User: How can a nanobody grip a patch of strands and loops on a bacterial glutathione S-transferase, where nonpolar side chains lie among acidic groups and exposed backbone?

Target: MLLRIASRDEWARDREAGAIPLDPDGFVHCSDPGTVHLPANRVFPGRHDLVLLVIDPEGLPVLWEPGDGDETGPWFPHVYGPVPADAVVAVQEFTPDTDGVFRPPPVL

Starting nanobody: QLQLVESGGGLVQAGGSLRLSCTASGSTKLQGWFRQGPGKEREFVAVITVSSSITYYVDSVKGRFTISRDNAKNTLYLQMNSLKSEDTAVYYCAAVATRNPRRTYWGKGTRVTVSS

Folding the sequences together gives this model.
Amino acid sequence: MLLRIASRDEWARDREAGAIPLDPDGFVHCSDPGTVHLPANRVFPGRHDLVLLVIDPEGLPVLWEPGDGDETGPWFPHVYGPVPADAVVAVQEFTPDTDGVFRPPPVL
Amino acid sequence: QLQLVESGGGLVQAGGSLRLSCTASGSTKLQGWFRQGPGKEREFVAVITVSSSITYYVDSVKGRFTISRDNAKNTLYLQMNSLKSEDTAVYYCAAVATRNPRRTYWGKGTRVTVSS
């Protein structure tokens, strides 16, 4: 199971288009539940308009690669192709705690 | 555990063709090609899913490169046509093993040089 961070508006557009497109760097960035808070705090600090797209990875071209090239740090799933909208099996709200910090979501 | 051995690199004139091969030592669910040119970061080239044979390519190689598999030989190919000097790089085979889906395995690479 993979998690994709998106705004509500971004997901609405991608769902209508039928797929999550590649990010500018050439793949779809995803996370697992234990690491998703790391990109949330780094890229989207303090945002309250985010959701987690829960993705079934079956049949998708997923490669696990180290974040920022650091093999000693956490590894992240990268999808090297568009993610069909019907691969999204659930959508959950994802907001920071009262101190403004995102933490790992509850067990999915 | 999973070992990948590339071959087929070499020196070729612009406009020419090469076919790269990558033999895997075990069962894979996903295979692909990446490359690293002089002074550049490693970049994605092409990927193929083993069970469904879905392919995806970086835009700069679409229409010129074709990724494929020979299931009987457990071998991945990259057919490179209409080669340009910008294609000069070390080409790496990558794979995801069936038994270890969270680990990406890499070959040592094969060098392709495209001369003008």
């Amino acid at each position: 199971m993979l998690l994709r961070i998106a705004s509500r508006d971004e997901w609405a557009r991608d769902r209508e288009a039928g797929a999550i497109p590649l990010d500018p760097d050439g793949f779809v960035h995803c996370s697992d539940p234990g690491t998703v808070h790391l990109p949330a705090n780094r890229v989207f600090p303090g945002r309250h308009d985010l959701v987690l797209l829960v993705i079934d990875p079956e049949g998708l071209p997923v490669l696990w690669e180290p974040g920022d090239g650091d093999e000693t740090g956490p590894w992240f799933p990268h999808v090297y192709g568009p993610v069909p909208a019907d691969a999204v099996v659930a959508v959950q709200e994802f907001t920071p705690d009262t101190d403004g910090v995102f933490r790992p979501p509850p067990v999915l | 555990q999973l070992q990948l051995v590339e071959s087929g690199g070499g020196l070729v004139q612009a406009g020419g063709s090469l076919r790269l091969s990558c033999t895997a030592s075990g069962s894979t669910k996903l295979q692909g090609w990446f490359r690293q040119g002089p002074g550049k970061e490693r970049e994605f080239v092409a990927v193929i899913t083993v069970s469904s044979s879905i392919t995806y390519y970086v835009d700069s190689v679409k229409g010129r490169f074709t990724i494929s598999r020979d299931n009987a030989k457990n071998t991945l190919y990259l057919q490179m046509n209409s080669l340009k000097s910008e294609d000069t790089a070390v080409y790496y085979c990558a794979a995801v093993a069936t038994r270890n889906p969270r680990r990406t395995y890499w070959g040592k690479g094969t060098r392709v040089t495209v001369s003008s």

Advisor: It has to cover nonpolar surface while leaving polar groups with partners or water. All structures and binding changes here come from computation on predicted interfaces, not from measurement. Replacements are in the binder, and numbering is sequential along each chain, not by an antibody scheme.

User: What does R102P do in the first trial?

Advisor: Predicted affinity is far lower. Binder Arg102 forms a salt bridge with target Asp32 and rests against Trp64. Proline has no charge and restricts the backbone, either of which could matter, but the variant cannot be placed reliably on the target. The start remains the working design.

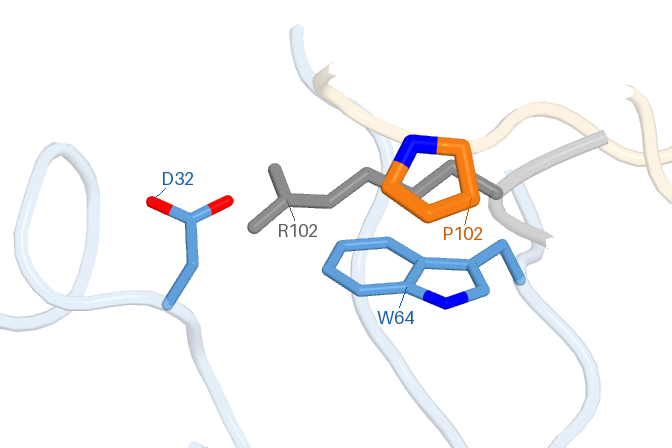
R102P beside target Asp32 and Trp64, with the old side chain gray, the new one orange and target residues blue. In every panel, a dashed line is a polar contact in that particular model; the text follows the consensus of the predictions, so the two can differ.

User: What about L30V?

Advisor: It is predicted to bind far more tightly. Binder Leu30 touches target Pro61, Val62 and Leu63, while the shorter valine keeps Pro61 and Leu63. Binder Val47 now reaches target Tyr80, and binder Arg103 meets target Trp75, suggesting that less bulk lets the surfaces settle together. L30V enters the working design.

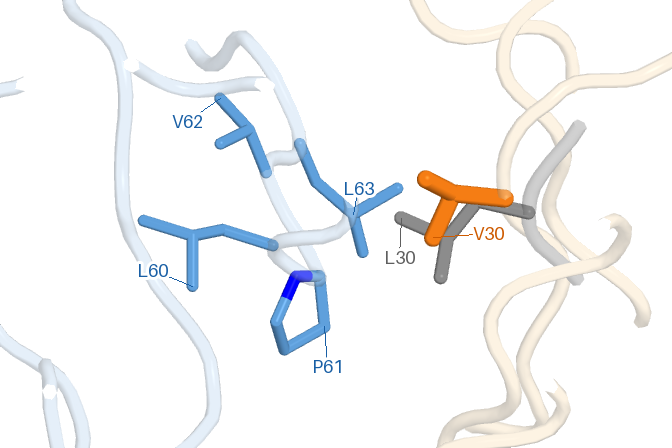
L30V with target Leu60, Pro61, Val62 and Leu63.

User: And Q31M?

Advisor: Predicted affinity is about the same. Neither glutamine nor methionine has a lasting contact with the target, which may be why polarity matters little here. The binder keeps Gln31.

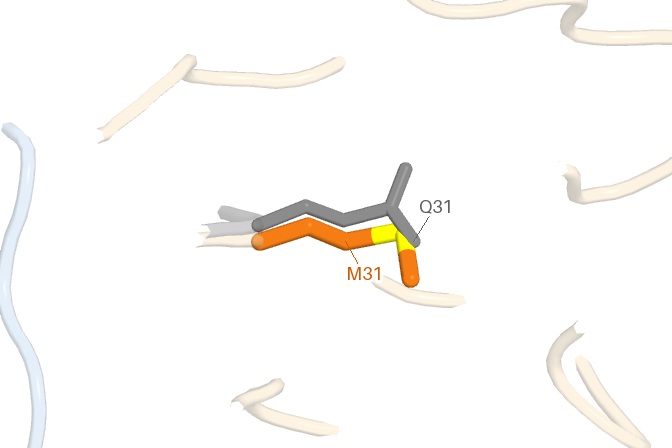
Q31M, with no target residue near enough to draw.

User: How does Y56I fare?

Advisor: The predicted effect is negative. Binder Tyr56 spreads across target Leu22, Tyr80, Gly81 and Pro82. Isoleucine reaches only Tyr80 and Gly81, and binder Val47 loses target Tyr80. A broad ring seems to cover this surface better than a compact branched chain, and tyrosine stays.

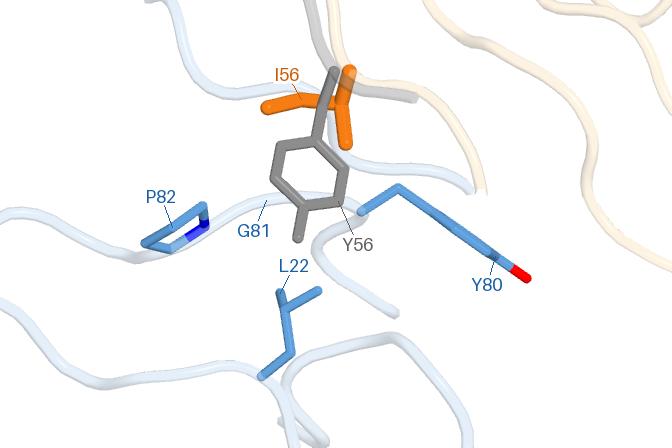
Y56I with target Leu22, Tyr80, Gly81 and Pro82.

User: What happens with T49V?

Advisor: The predicted effect is neutral. Exchanging a hydroxyl for a methyl preserves contact with target Pro61 and trades Leu60 for Gly59. Binder Lys29 also gains a salt bridge to target Glu58, without evident benefit. Threonine is retained.

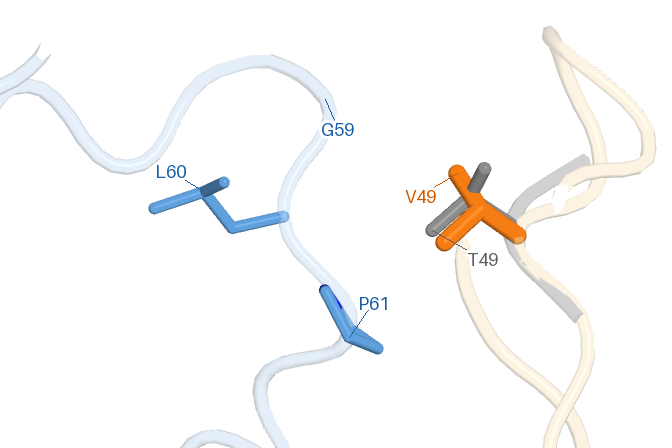
T49V with target Gly59, Leu60 and Pro61.

User: And I54P?

Advisor: This variant is predicted to bind more weakly and is dropped. Both residues only graze target Gly59, so the contacts do not explain the loss. Proline may strain the binder's own backbone.

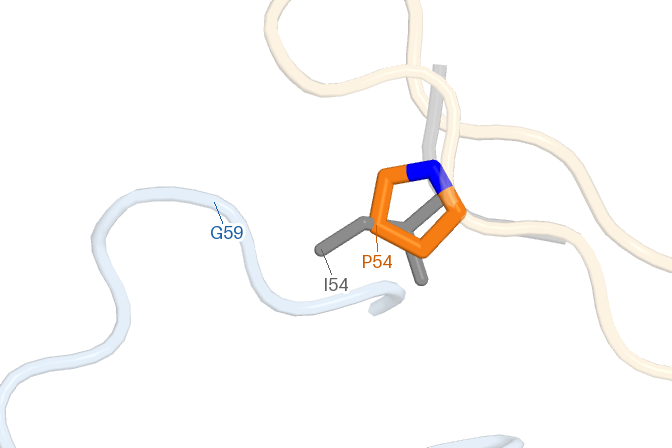
I54P near target Gly59.

User: What does V30M do?

Advisor: Predicted affinity is much lower. Methionine adds target Val62 to valine's Pro61 and Leu63, and binder Thr104 gains target Leu63, but binder Val47 loses target Tyr80. This resembles the starting arrangement with leucine, as though a long side chain props the surfaces apart.

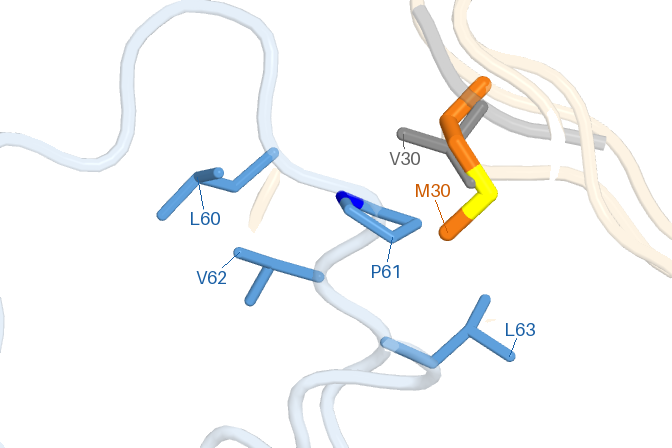
V30M with target Leu60, Pro61, Val62 and Leu63.

User: And V30I?

Advisor: The predicted effect is negative. Isoleucine keeps target Pro61 but touches Val62 in place of Leu63. Binder Thr104 picks up target Leu63, while binder Pro101 loses a backbone hydrogen bond to target Trp64. Isoleucine branches like valine, so the extra carbon is the likely problem. Valine stays.

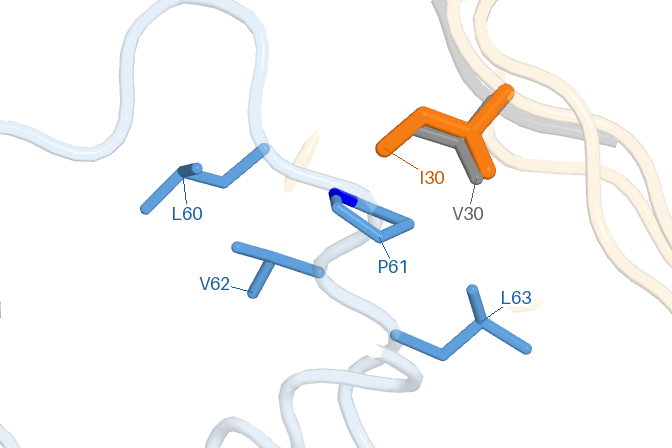
V30I with target Leu60, Pro61, Val62 and Leu63.

User: How about V47L?

Advisor: It is predicted to bind far more weakly. Leucine retains valine's contacts with target Pro61 and Tyr80 and extends to Leu63, which binder Val30 loses. Binder Tyr56 also shifts from target Leu22 to Pro61. The added bulk appears to disturb its neighbours' packing, and the binder keeps Val47.

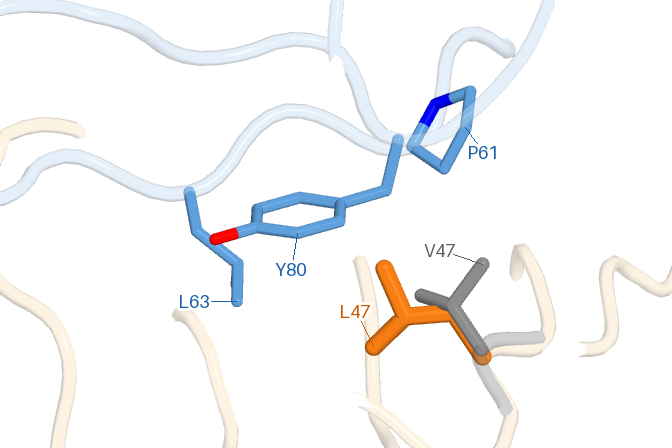
V47L with target Pro61, Leu63 and Tyr80.

User: What comes of S52Q?

Advisor: Predicted affinity hardly moves. Binder Ser52 brushes target Gly59, and glutamine lies against it more fully, perhaps burying too little surface to matter. Serine remains.

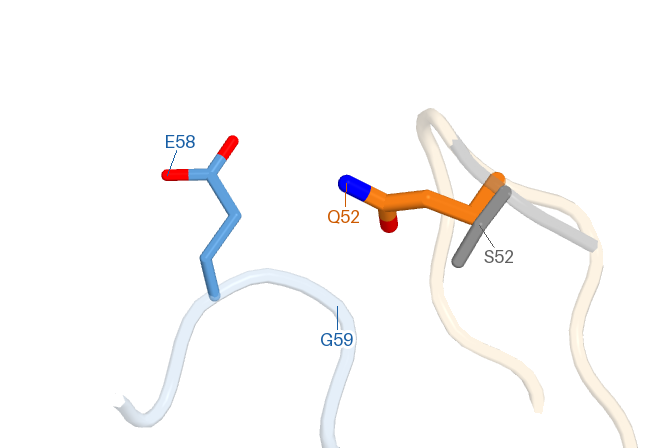
S52Q with target Glu58 and Gly59.

User: What does R102P do in the current working design?

Advisor: Predicted affinity is lower. Proline still touches target Trp64, as binder Val96 now does too, but the salt bridge to target Asp32 disappears, along with the backbone hydrogen bond from binder Pro101 to target Trp64. Nonpolar contact apparently cannot replace these polar links, and arginine stays.

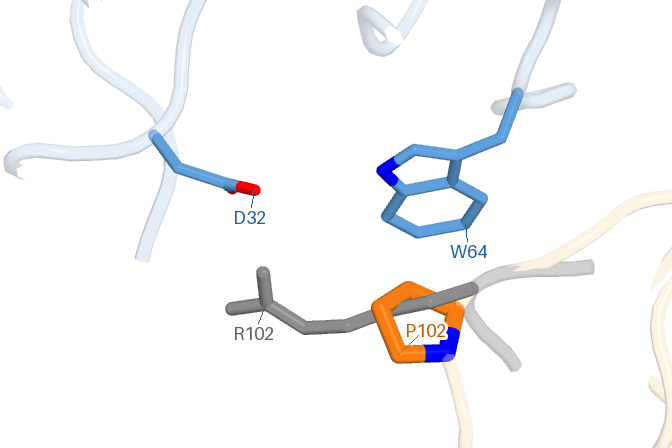
R102P with target Asp32 and Trp64.

User: And V96A?

Advisor: Predicted affinity is higher. Binder Val96 sits against target Leu63, whereas alanine only skims Val62 and Leu63, and binder Pro101 loses its backbone hydrogen bond to target Trp64. These thinner contacts do not explain the gain, though relief of crowding is possible. V96A joins L30V in the working design.

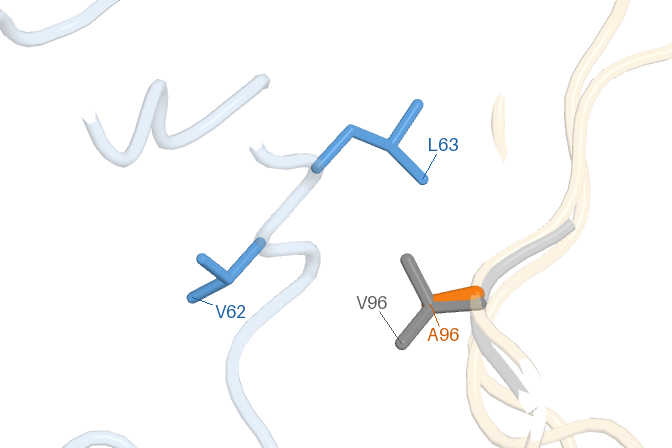
V96A with target Val62 and Leu63.

User: How does T49V fare on that background?

Advisor: It is predicted to bind about as tightly. Valine adds target Gly59 to threonine's contact with Pro61, while binder Tyr56 trades target Leu22 for Pro61. The hydroxyl seems dispensable, but the replacement is not adopted.

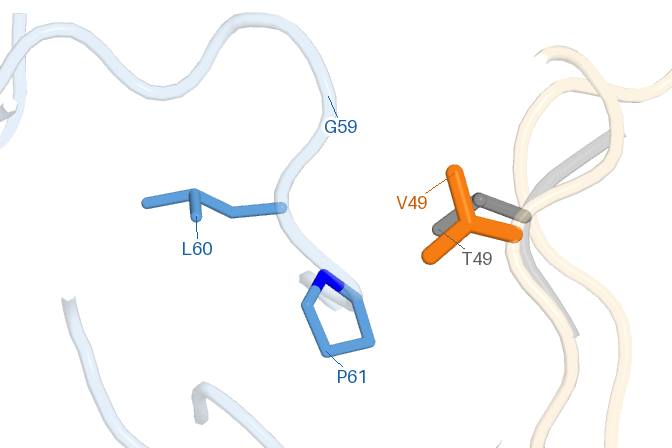
T49V with target Gly59, Leu60 and Pro61.

User: What about S52H?

Advisor: The predicted effect is neutral. Like glutamine, histidine makes fuller contact with target Gly59 than serine does, again suggesting that covering this glycine offers little. Serine is kept.

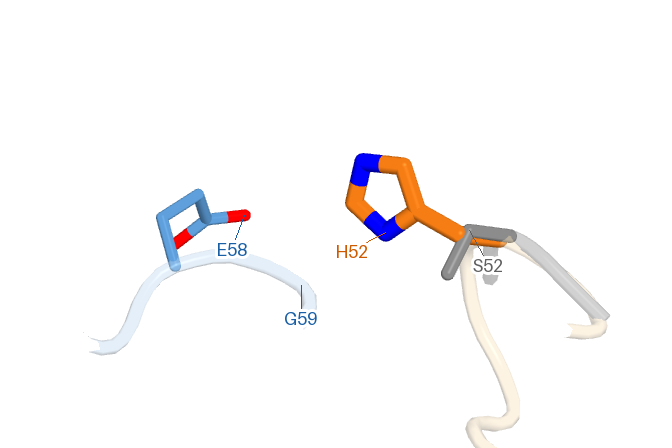
S52H with target Glu58 and Gly59.

User: And R103F?

Advisor: The predicted effect is strongly negative. Binder Arg103 lies against target Trp75, whereas phenylalanine meets Gly26 and Tyr80, with the nanobody in a different orientation. Arginine's flat, charged end suits a tryptophan ring and may help set the orientation, though the rearrangement prevents blaming any single contact. Arginine stays.

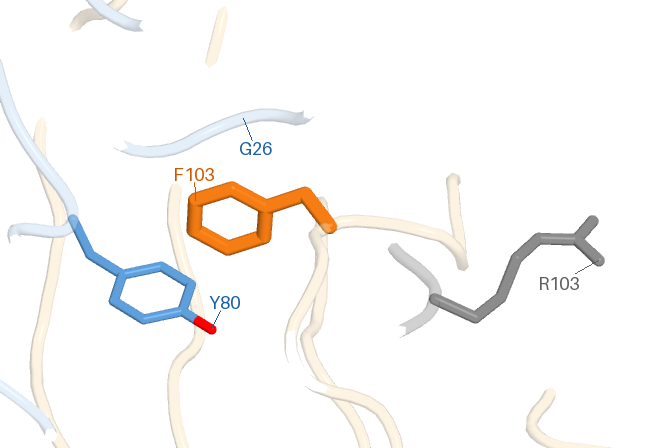
R103F with target Gly26 and Tyr80, the old binder laid onto the new pose.

User: What does I54N do?

Advisor: Predicted affinity is essentially unchanged. Where isoleucine just grazes target Gly59, asparagine hydrogen-bonds to its backbone, and binder Thr49 gains target Leu60. The new bond may only repay the cost of displacing water. Isoleucine remains.

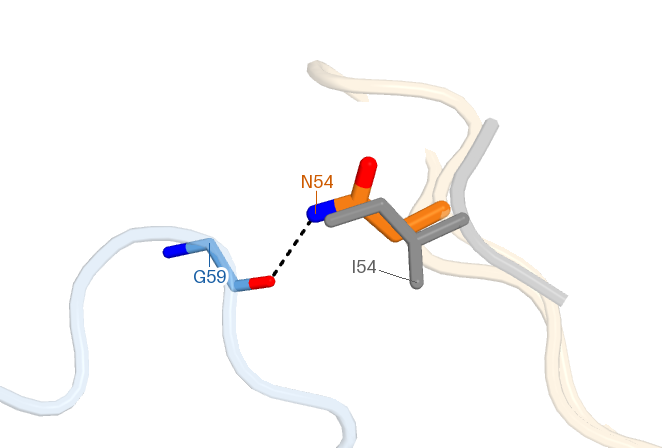
I54N near target Gly59.

User: How about V30L?

Advisor: Restoring leucine is predicted to make the design bind far more weakly. It adds target Val62 to valine's Pro61 and Leu63. Every larger residue tried here reaches Val62 and fares worse, which points to a tight space. The binder keeps Val30.

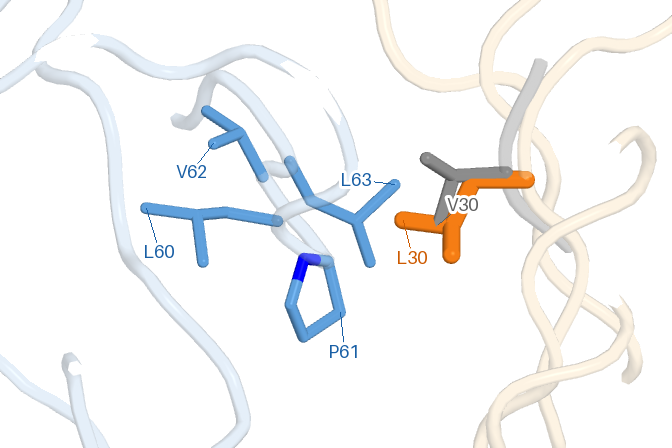
V30L with target Leu60, Pro61, Val62 and Leu63.

User: And T49H?

Advisor: The predicted effect is negligible. Histidine leaves target Pro61 for Gly59 and Leu60, while binder Ser52 settles against target Gly59 and hydrogen-bonds to its backbone. Gains and losses may cancel, and threonine stays.

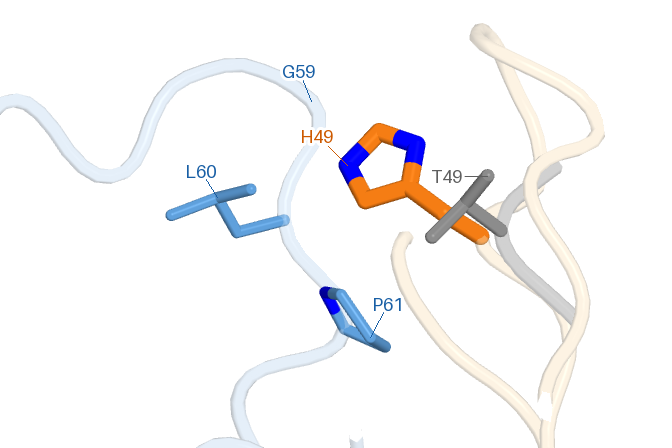
T49H with target Gly59, Leu60 and Pro61.

User: What happens with R99S?

Advisor: Predicted affinity stays level. Neither residue engages the target consistently, so this charge seems unimportant to the interface. Binder Thr49 gains target Leu60 to no clear effect, and the working design is unchanged.

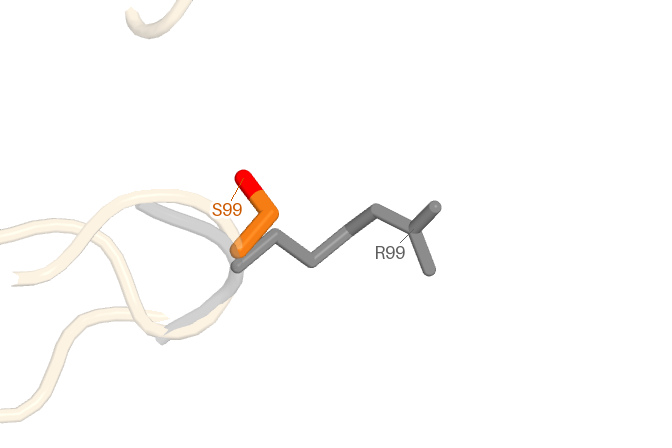
R99S, with no target residue near enough to draw.

User: Which design is best overall?

Advisor: The L30V/V96A variant, which is predicted to bind far more tightly than the start and has a confidently modelled interface.

Its sequence: QLQLVESGGGLVQAGGSLRLSCTASGSTKVQGWFRQGPGKEREFVAVITVSSSITYYVDSVKGRFTISRDNAKNTLYLQMNSLKSEDTAVYYCAAAATRNPRRTYWGKGTRVTVSS

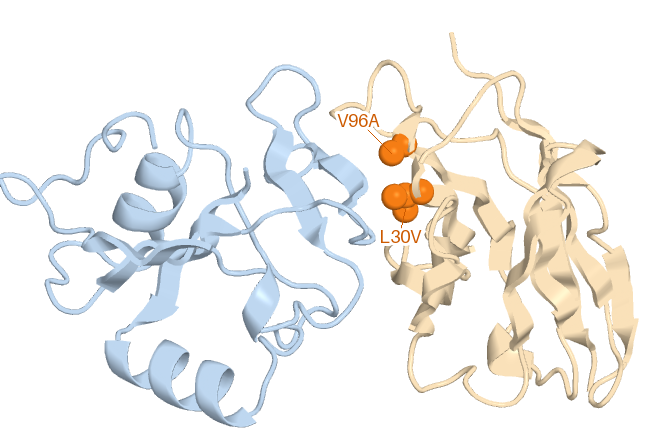
The final complex, with the target pale blue, the binder pale orange and the L30V/V96A side chains as orange spheres.

User: What does this target want from a binder?

Advisor: The predictions favor a closely fitted nonpolar surface over target Pro61, Leu63 and Tyr80. Binder Val30 and Val47 supply compact side chains, with a small alanine preferred to valine at position 96. Binder Tyr56 spans target Leu22 and Tyr80 through Pro82 with its ring. Binder Phe34 and Phe44 also meet target Tyr80, though neither is varied.

Alongside that patch, they favor arginine at binder position 102, for target Asp32 and Trp64, and at 103, for target Trp75. Binder Thr104, also untested, hydrogen-bonds to the backbone of target Trp64. Binder positions 31, 49, 52 and 99 tolerate the replacements tried, and 54 accepts asparagine.

In the binder, the predictions disfavor extra bulk at 30 or 47, isoleucine at 56, proline at 54 or 102, and phenylalanine at 103. At this site they reward side chains that fit the available space over those that simply touch more of the target.